# Antibody Fv variants against a DUF1127 domain-containing protein

Target, a DUF1127 domain-containing protein from Alphaproteobacteria: MSATNITRTALGGVLPASLTAAIDGLRARYDAWARRRAAFNQTWRELDGLSDRELSDIGFSRSDIARIARDAASRV

Starting Fv, with its heavy (HC) and light (LC) chains each numbered sequentially: VH: QVQLVQSGAEVKKPGASVKVSCKASGYNTKFHTAHWVRQAPGQGLEWIGKILVKFDSSHFNQKFEDRATLTVDRSTSTVYMELSSLRSEDTAVYYCAKKENIYKMYWGQGTTVTVSS VL: DIQMTQSPSSLSASVGDRVTITCRTSGNIDEYLAWYQQKPGKAPKLLIYNTDSLEDAVPSRFSGSGSGTDYTLTISSLQPEDFATYYCQHQGWSPWTFGGGTKVEIK

Predicted starting complex, target first:
Amino acid sequence: MSATNITRTALGGVLPASLTAAIDGLRARYDAWARRRAAFNQTWRELDGLSDRELSDIGFSRSDIARIARDAASRV
Amino acid sequence: QVQLVQSGAEVKKPGASVKVSCKASGYNTKFHTAHWVRQAPGQGLEWIGKILVKFDSSHFNQKFEDRATLTVDRSTSTVYMELSSLRSEDTAVYYCAKKENIYKMYWGQGTTVTVSS
Amino acid sequence: DIQMTQSPSSLSASVGDRVTITCRTSGNIDEYLAWYQQKPGKAPKLLIYNTDSLEDAVPSRFSGSGSGTDYTLTISSLQPEDFATYYCQHQGWSPWTFGGGTKVEIK
């Protein structure tokens, strides 16, 4: 059975099911964005911590870091 | 010592796709890159692209960007190269190569891909 | 993108000869240059990395030199097993690029 047309709020009130679904949708989008941002930042930090020589030794330049971080973020 | 073992020879028709595997023993994924290089009969070496295995991030020679895909299965220490929309000009030996640091480069044995009608 | 111009495209030499192969780059590659040997039907074999560093188990008759845009592989005394094609490669950043190759034929 789908969710009822009535749901409770944290303050004990009752909201229509359509409004609750909209709120849940916004939370899901925010959570996805936050996960992707965290993944981007972590990847960027790990690679930025390598010297130019170390990056070059694994076949990359400092200019590649942003693309690699975006790719990693897209997979979370 | 790392040993790279590639999948066997493939014969394909024009328009098909091919997926070549490259399995490493003793695989270490931190900042490791795998490269793919091909060599057409009687020709020199041509870089196709690379994958930074830890982040599953690929970079391609512009020539292949629309047709090539690199993927990795970290549980089996295997990287894959897929080339779509094959043409007779894609007939070549395909090599994987692994770079771990400035001193070590390992090459697979090569996989012959033949594209003919 | 760094373009690699390798010369000569082929050469013939006798056992014992000194052989020199050159690689010119379209821009400074900061000595991130490798040399490979490839025999027919085999994968390329790394000989030299970082311009002048010999890979393990490579005979000392092979040496590398150069800087900036001009690099050289030298075989001081050519041996019968040195019949092969030699490639230079830029290793410093993406994309990787290879020279066109130099085929060494032994008389």
């Amino acid at each position: 059975m789908s969710a009822t047309n009535i749901t409770r709020t944290a303050l004990g009130g009752v909201l229509p099911a359509s409004l609750t679904a909209a709120i849940d949708g916004l939370r899901a989008r925010y959570d996805a964005w936050a996960r992707r941002r965290a993944a981007f930042n972590q990847t960027w930090r790990e690679l930025d911590g390598l010297s130019d020589r170390e990056l070059s030794d694994i076949g990359f330049s400092r200019s590649d870091i942003a693309r690699i971080a975006r790719d990693a973020a897209s997979r979370v | 010592q790392v040993q790279l073992v590639q999948s066997g020879a493939e014969v394909k028709k024009p328009g098909a796709s091919v997926k070549v595997s490259c399995k490493a023993s003793g695989y270490n994924t931190k900042f490791h890159t795998a490269h793919w290089v091909r060599q057409a009969p009687g020709q020199g070496l041509e870089w196709i692209g690379k994958i930074l295995v830890k982040f599953d991030s690929s970079h391609f020679n512009q020539k292949f960007e629309d047709r090539a895909t690199l993927t990795v299965d970290r549980s089996t220490s295997t990287v894959y190269m897929e080339l779509s929309s094959l043409r007779s000009e894609d007939t070549a030996v395909y090599y994987c190569a692994k770079k771990e640091n400035i001193y070590k480069m390992y090459w697979g044995q090569g996989t012959t891909v033949t594209v003919s009608s | 993108d760094i373009q690699m111009t390798q010369s000569p495209s082929s050469l013939s030499a006798s056992v014992g000869d000194r052989v020199t192969i050159t690689c010119r780059t379209s821009g400074n590659i900061d000595e991130y240059l490798a040399w490979y040997q490839q025999k027919p039907g085999k994968a390329p074999k790394l000989l030299i990395y970082n311009t002048d560093s010999l890979e393990d188990a490579v005979p000392s008759r092979f040496s590398g030199s150069g800087s900036g845009t001009d690099y050289t592989l030298t075989i001081s005394s050519l041996q019968p097993e040195d019949f092969a094609t030699y490639y230079c490669q830029h290793q410093g950043w993406s994309p990787w690029t290879f020279g066109g190759g130099t085929k060494v034929e032994i008389k």

All structures and effects described here were predicted, and none was measured.

## HC Leu52Ala

The first variant shortened HC Leu52, a CDR-H2 residue that rested against target Phe60 and Ile68, to alanine. Predicted binding was far weaker than for the starting design. No reliable complex emerged, probably because alanine left a gap beside these hydrophobic side chains.

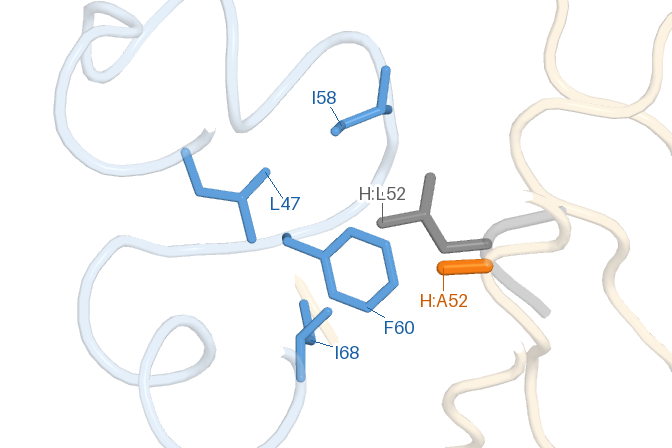
HC Leu52Ala, with the old side chain in gray, the new one in orange and target Leu47, Ile58, Phe60 and Ile68 in blue. Throughout, dashed lines are the polar contacts of just the one model drawn; only those that persist from model to model count as bonds in the text.

## HC Ser57Leu/Asn101Arg

HC Ser57 in CDR-H2 hydrogen-bonded to target Arg67 and Asp71 and touched Ile68, while HC Asn101 in CDR-H3 had no consistent partner. With leucine and arginine in their places, the Fv was predicted to bind much worse. Its placement became uncertain. Leucine cannot make serine's side-chain hydrogen bonds, although either swap could have been responsible.

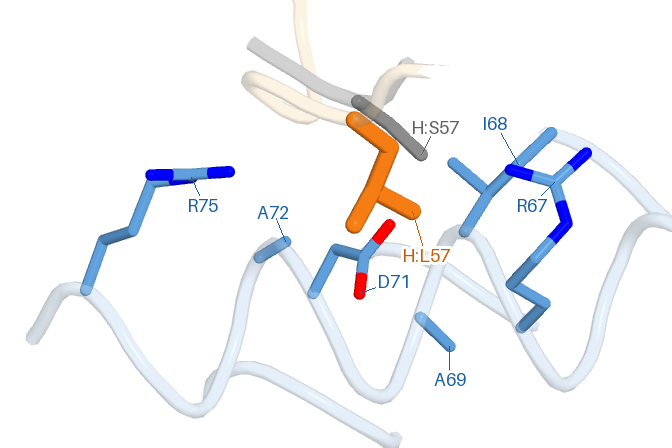
HC Ser57Leu overlaid on the earlier pose, near target Arg67, Ile68 and Asp71.

## HC Asp56Tyr/LC Tyr32Asp

These swaps replaced HC Asp56 (CDR-H2), which held target Arg75 through a salt bridge and a backbone hydrogen bond, and LC Tyr32 (CDR-L1), which lay against target Arg53 and Ser56. Predicted binding was essentially unchanged, and the start remained the running best. HC Tyr56 only leaned on Arg75, and LC Asp32 grazed Ser56. The contacts did not explain why these losses cost so little.

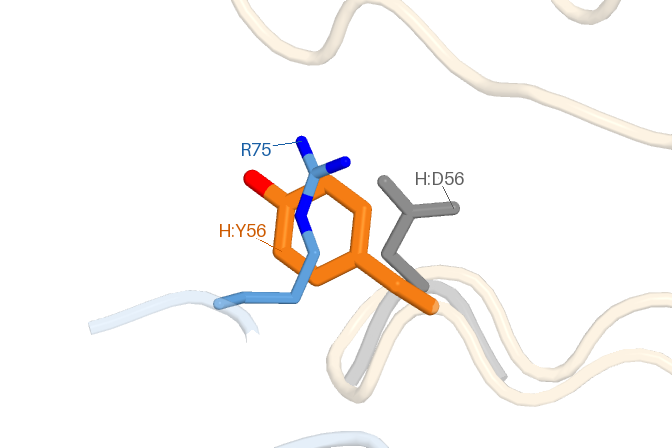
HC Asp56Tyr beside target Arg75.

## LC Gly92Tyr

The backbone of LC Gly92 in CDR-L3 hydrogen-bonded to target Ser56. Tyrosine here was expected to hurt binding badly. The variant had no well-defined binding mode, perhaps because the loop needed glycine's flexibility or lacked room for a ring.

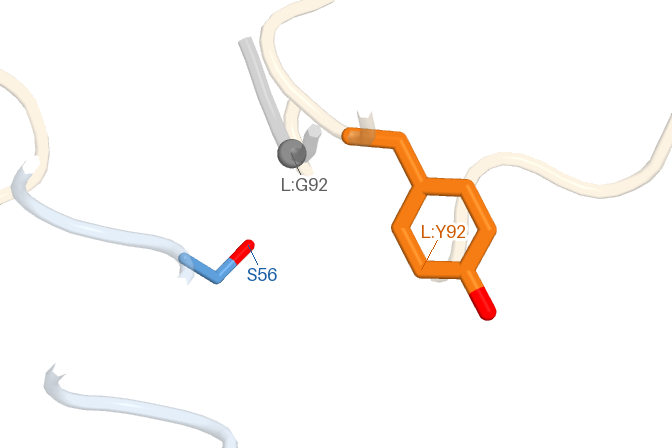
LC Gly92Tyr superimposed on the earlier pose, with target Ser56.

## HC Thr33Ser/Ile102Leu

HC Thr33 in CDR-H1 hydrogen-bonded to the backbone of target Ile58 and touched both Ile58 and Phe60; HC Ile102 in CDR-H3 met target Asp57. This conservative pair of swaps greatly underperformed in silico. New contacts could not be assigned. Both swaps removed beta-branching, which may have supported packing or loop shape.

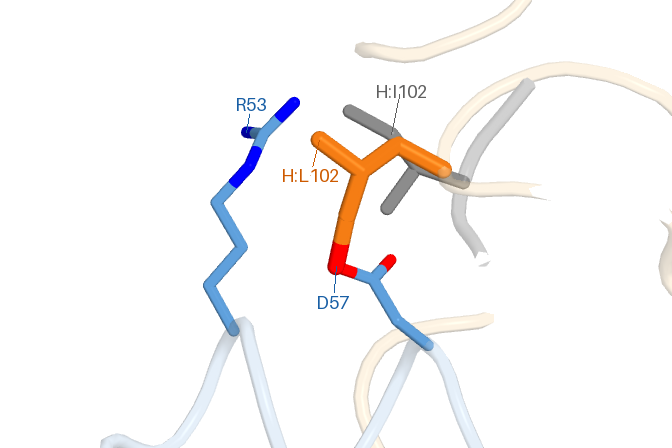
HC Ile102Leu with target Arg53 and Asp57.

## HC Thr33Ser/Leu52Trp

Serine again replaced HC Thr33, next to target Ile58, while tryptophan replaced HC Leu52, which contacted target Phe60 and Ile68. Predicted binding was sharply reduced, and no dependable pose was found. Tryptophan may have overfilled the space, but its effect could not be separated from the serine's.

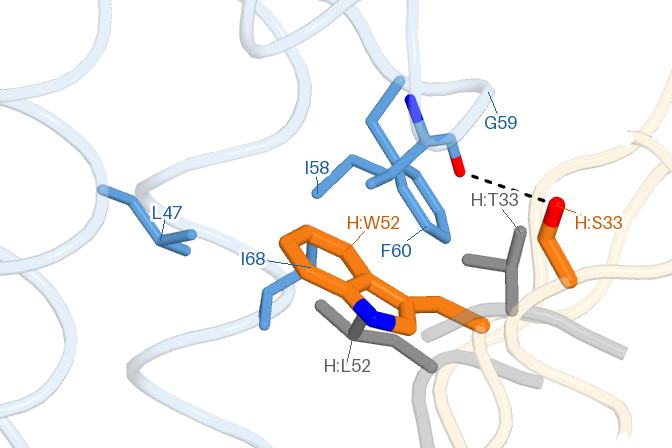
HC Thr33Ser/Leu52Trp among target Ile58, Gly59, Phe60 and Ile68.

## HC Lys50Trp

HC Lys50 in CDR-H2 hydrogen-bonded to the backbone of target Gly59 and ran alongside Phe60. The tryptophan variant was predicted to bind far worse and could not be placed with confidence. A rigid indole probably could not reproduce the reach of lysine's slender, polar-tipped chain.

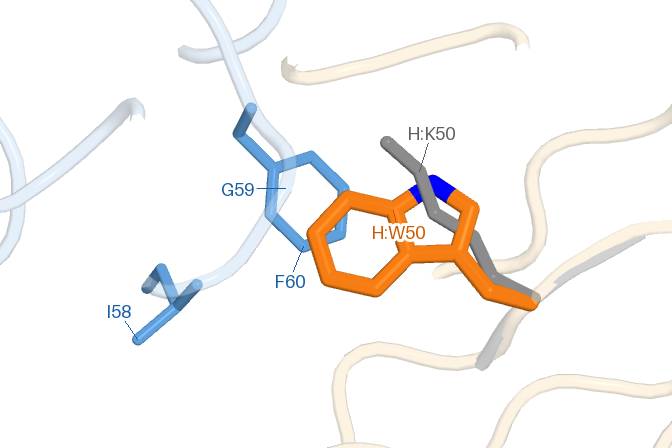
HC Lys50Trp laid over the earlier pose, near target Ile58, Gly59 and Phe60.

## HC Thr29Ser/Asp56Glu

HC Thr29 in CDR-H1 made no lasting target contact, whereas HC Asp56 paired with target Arg75. Serine and glutamate together improved predicted binding, and this variant became the running best.

HC Glu56 kept the salt bridge, backbone hydrogen bond and packing with Arg75. Elsewhere, LC Tyr32 gained a hydrogen bond to target Arg53, while those from HC Ser57 to target Arg67 and from LC Gly92 to target Ser56 disappeared. The longer acid may have let the Fv settle differently, though neither swap was tested alone.

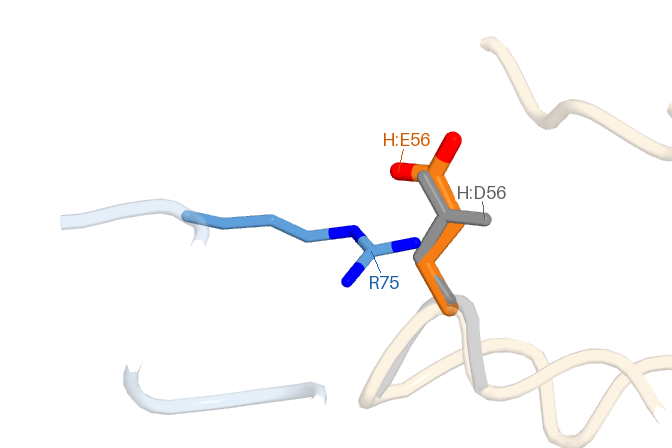
HC Asp56Glu next to target Arg75.

## HC Phe31Asp

In the running best, HC Phe31 of CDR-H1 covered target Leu50 and Ile58. Aspartate made predicted binding much weaker. It only brushed Ile58, consistent with a small charged group being a poor partner for these aliphatic residues.

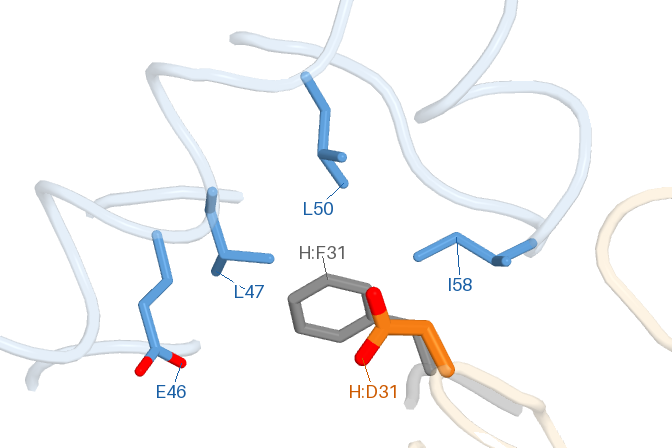
HC Phe31Asp with target Glu46, Leu47, Leu50 and Ile58.

## HC Thr33Pro/Phe55Asn

HC Thr33 bonded to the backbone of target Ile58, and HC Phe55 in CDR-H2 nestled among the target's helical residues Thr43, Leu47, Ile68 and Ala72. Swapping in proline and asparagine was expected to hurt severely. No trustworthy complex resulted. Proline lacks threonine's hydroxyl and asparagine offers little nonpolar surface, so either could have contributed.

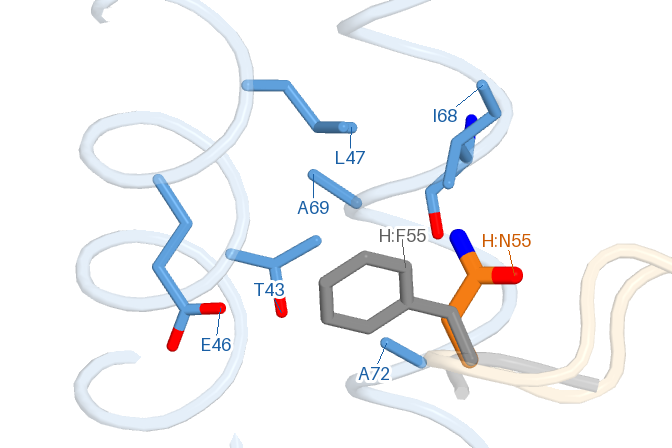
HC Phe55Asn overlaid on the earlier pose, amid target Thr43, Leu47, Ile68 and Ala72.

## HC Phe55Val/LC Tyr32Thr

Valine replaced HC Phe55 in that same hydrophobic patch, and threonine replaced LC Tyr32, which hydrogen-bonded to target Arg53 and touched Ser56. The variant underperformed the running best in silico by a wide margin, leaving its contacts unresolved. Short branched side chains plausibly fell short of surfaces that the rings had reached.

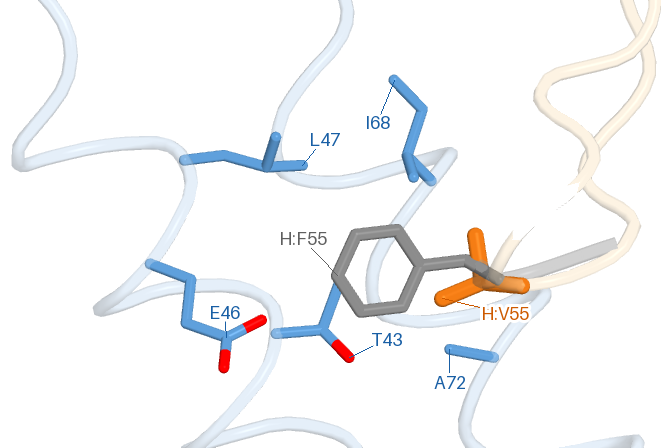
HC Phe55Val with target Thr43, Leu47, Ile68 and Ala72.

## HC Ser58Pro

HC Ser58 in CDR-H2 hydrogen-bonded to target Arg67 through its backbone. With proline there, the Fv was predicted to bind better, and the swap was carried forward. The backbone bond persisted and no new contact appeared. Proline restricts backbone rotation, so it may have held the loop in a shape suited to the target.

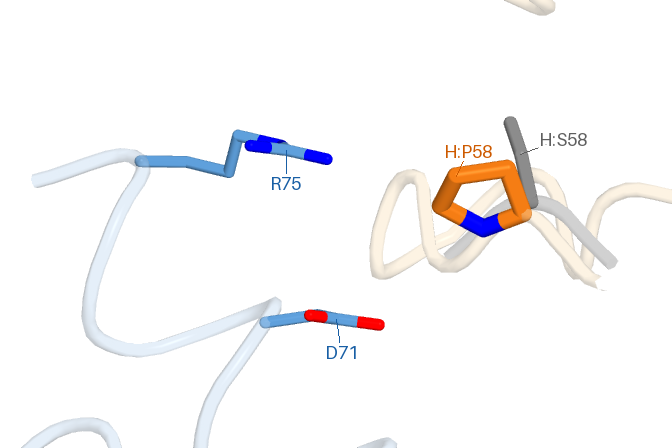
HC Ser58Pro shown with target Asp71 and Arg75.

## HC Glu56Gly/Ile102Met

HC Glu56 formed the salt bridge to target Arg75, and HC Ile102 sat against target Asp57. Predicted binding was greatly reduced by glycine and methionine at these positions. The pose became unreliable. Glycine removed the charge and may have loosened CDR-H2, but the methionine could also have mattered, since an earlier variant had lost that salt bridge at little cost.

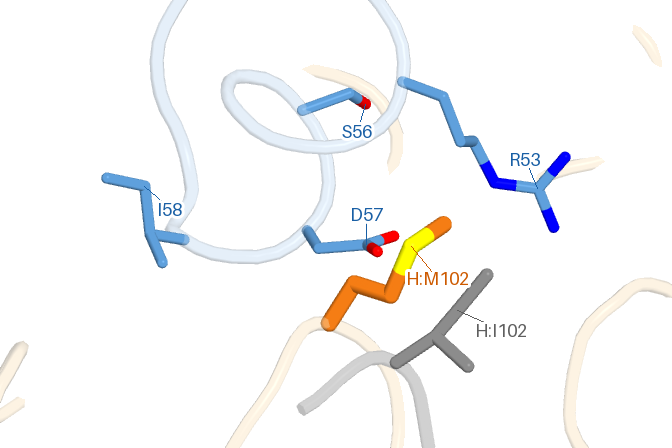
HC Ile102Met superimposed on the earlier pose, near target Arg53, Ser56, Asp57 and Ile58.

## HC Pro58Lys

Lysine replaced HC Pro58, whose backbone bonded to target Arg67. This variant was predicted to bind far worse than the running best. HC Lys58 scarcely reached Arg67, and HC Thr33 and HC His59 both lost contact with target Phe60. New hydrogen bonds from the HC Phe55 backbone to target Arg75 and from HC Ser57 to Arg67 apparently did not compensate. Without proline's constraint, the loop may have shifted.

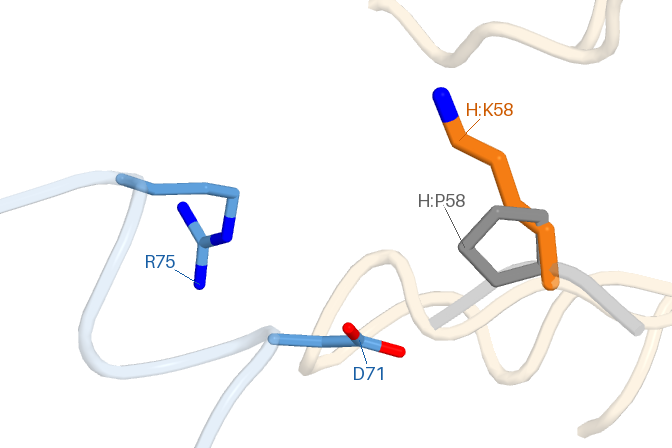
HC Pro58Lys shown with target Asp71 and Arg75.

## HC Phe31Val/LC Trp93Met

This variant exchanged two aromatic residues: HC Phe31, on target Leu50 and Ile58, and LC Trp93 of CDR-L3, on target Ser56, Phe60 and Ser61. Predicted binding was far weaker, with no clear bound arrangement. Both replacements were hydrophobic, suggesting that size or shape also mattered at one or both sites.

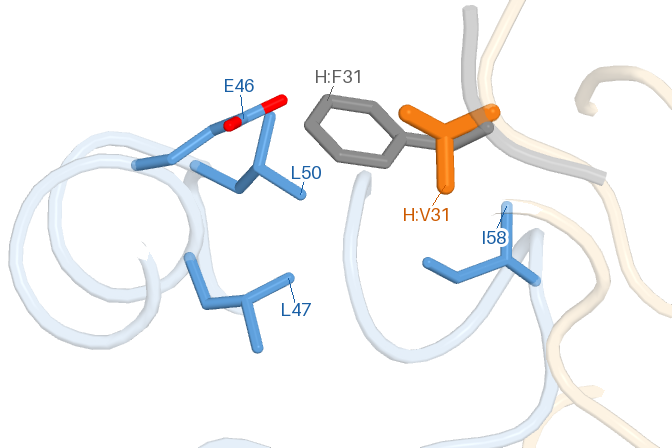
HC Phe31Val near target Leu47, Leu50 and Ile58.

## HC Lys99Val/Tyr103Leu

Both swaps fell in CDR-H3. HC Lys99, initially hydrogen-bonded to the backbone of target Asp57, by now only skimmed that residue, and HC Tyr103 had no stable target contact. The variant outperformed the running best in silico and replaced it.

HC Val99 still only grazed Asp57 and HC Leu103 found no steady partner, but LC Tyr32 gained a hydrogen bond to Asp57. The benefit was probably indirect, perhaps through a reshaping of CDR-H3, and could not be assigned to either swap.

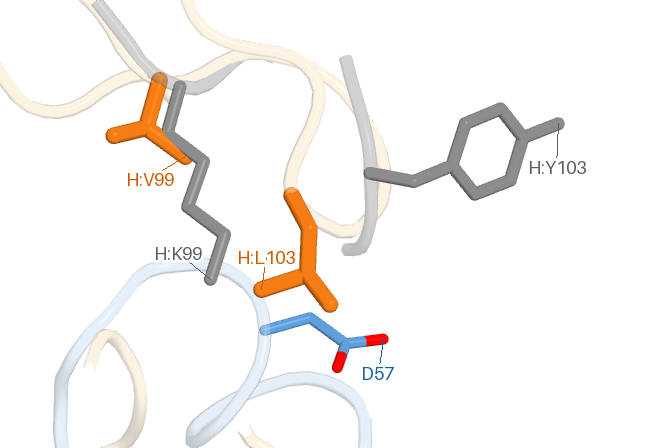
HC Lys99Val/Tyr103Leu with target Asp57.

## The best design and what the target wants

The best design overall carried HC Thr29Ser/Asp56Glu/Ser58Pro/Lys99Val/Tyr103Leu: VH: QVQLVQSGAEVKKPGASVKVSCKASGYNSKFHTAHWVRQAPGQGLEWIGKILVKFESPHFNQKFEDRATLTVDRSTSTVYMELSSLRSEDTAVYYCAKVENILKMYWGQGTTVTVSS VL: DIQMTQSPSSLSASVGDRVTITCRTSGNIDEYLAWYQQKPGKAPKLLIYNTDSLEDAVPSRFSGSGSGTDYTLTISSLQPEDFATYYCQHQGWSPWTFGGGTKVEIK

It was predicted to bind far better than the start, although its modelled interface was only moderately confident.

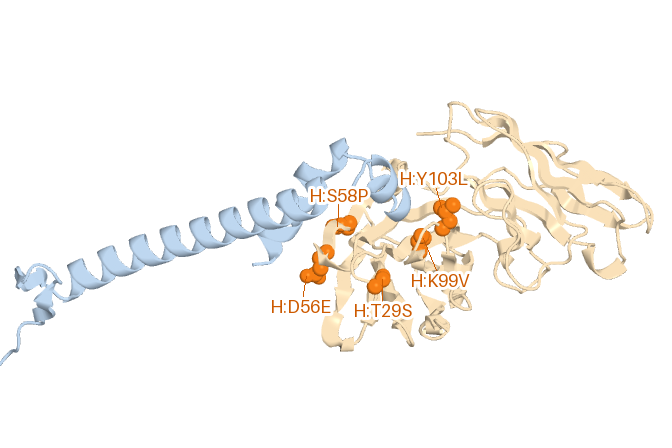
The whole final complex, with the target in pale blue, the Fv in pale orange and side chains that differ from the start as orange spheres.

The predictions favored closely fitted nonpolar side chains over the target's hydrophobic surface: phenylalanine at HC 31 for Leu50 and Ile58, leucine at HC 52 for Phe60 and Ile68, and phenylalanine at HC 55 for Thr43, Leu47, Ile68 and Ala72. They also favored hydrogen-bond donors for the target backbone at Ile58 and Gly59, supplied by HC Thr33 and HC Lys50. Proline was preferred at HC 58, the only gain traced to a single swap.

Around this core, the best model paired HC Lys54 with target Glu46, HC Glu56 with target Arg75 (no longer as a salt bridge) and HC Ser57 with target Asp71. LC Tyr32 engaged target Arg53 and Asp57, while LC Trp93 and HC His59 helped cover target Phe60.

The predictions argued against a small side chain at HC 52, an acid at HC 31, lysine at HC 58 and large rings at HC 50 or LC 92. With less certainty, because those swaps came in pairs, they also favored keeping HC Thr33, Phe55, Ser57 and Ile102, and LC Trp93.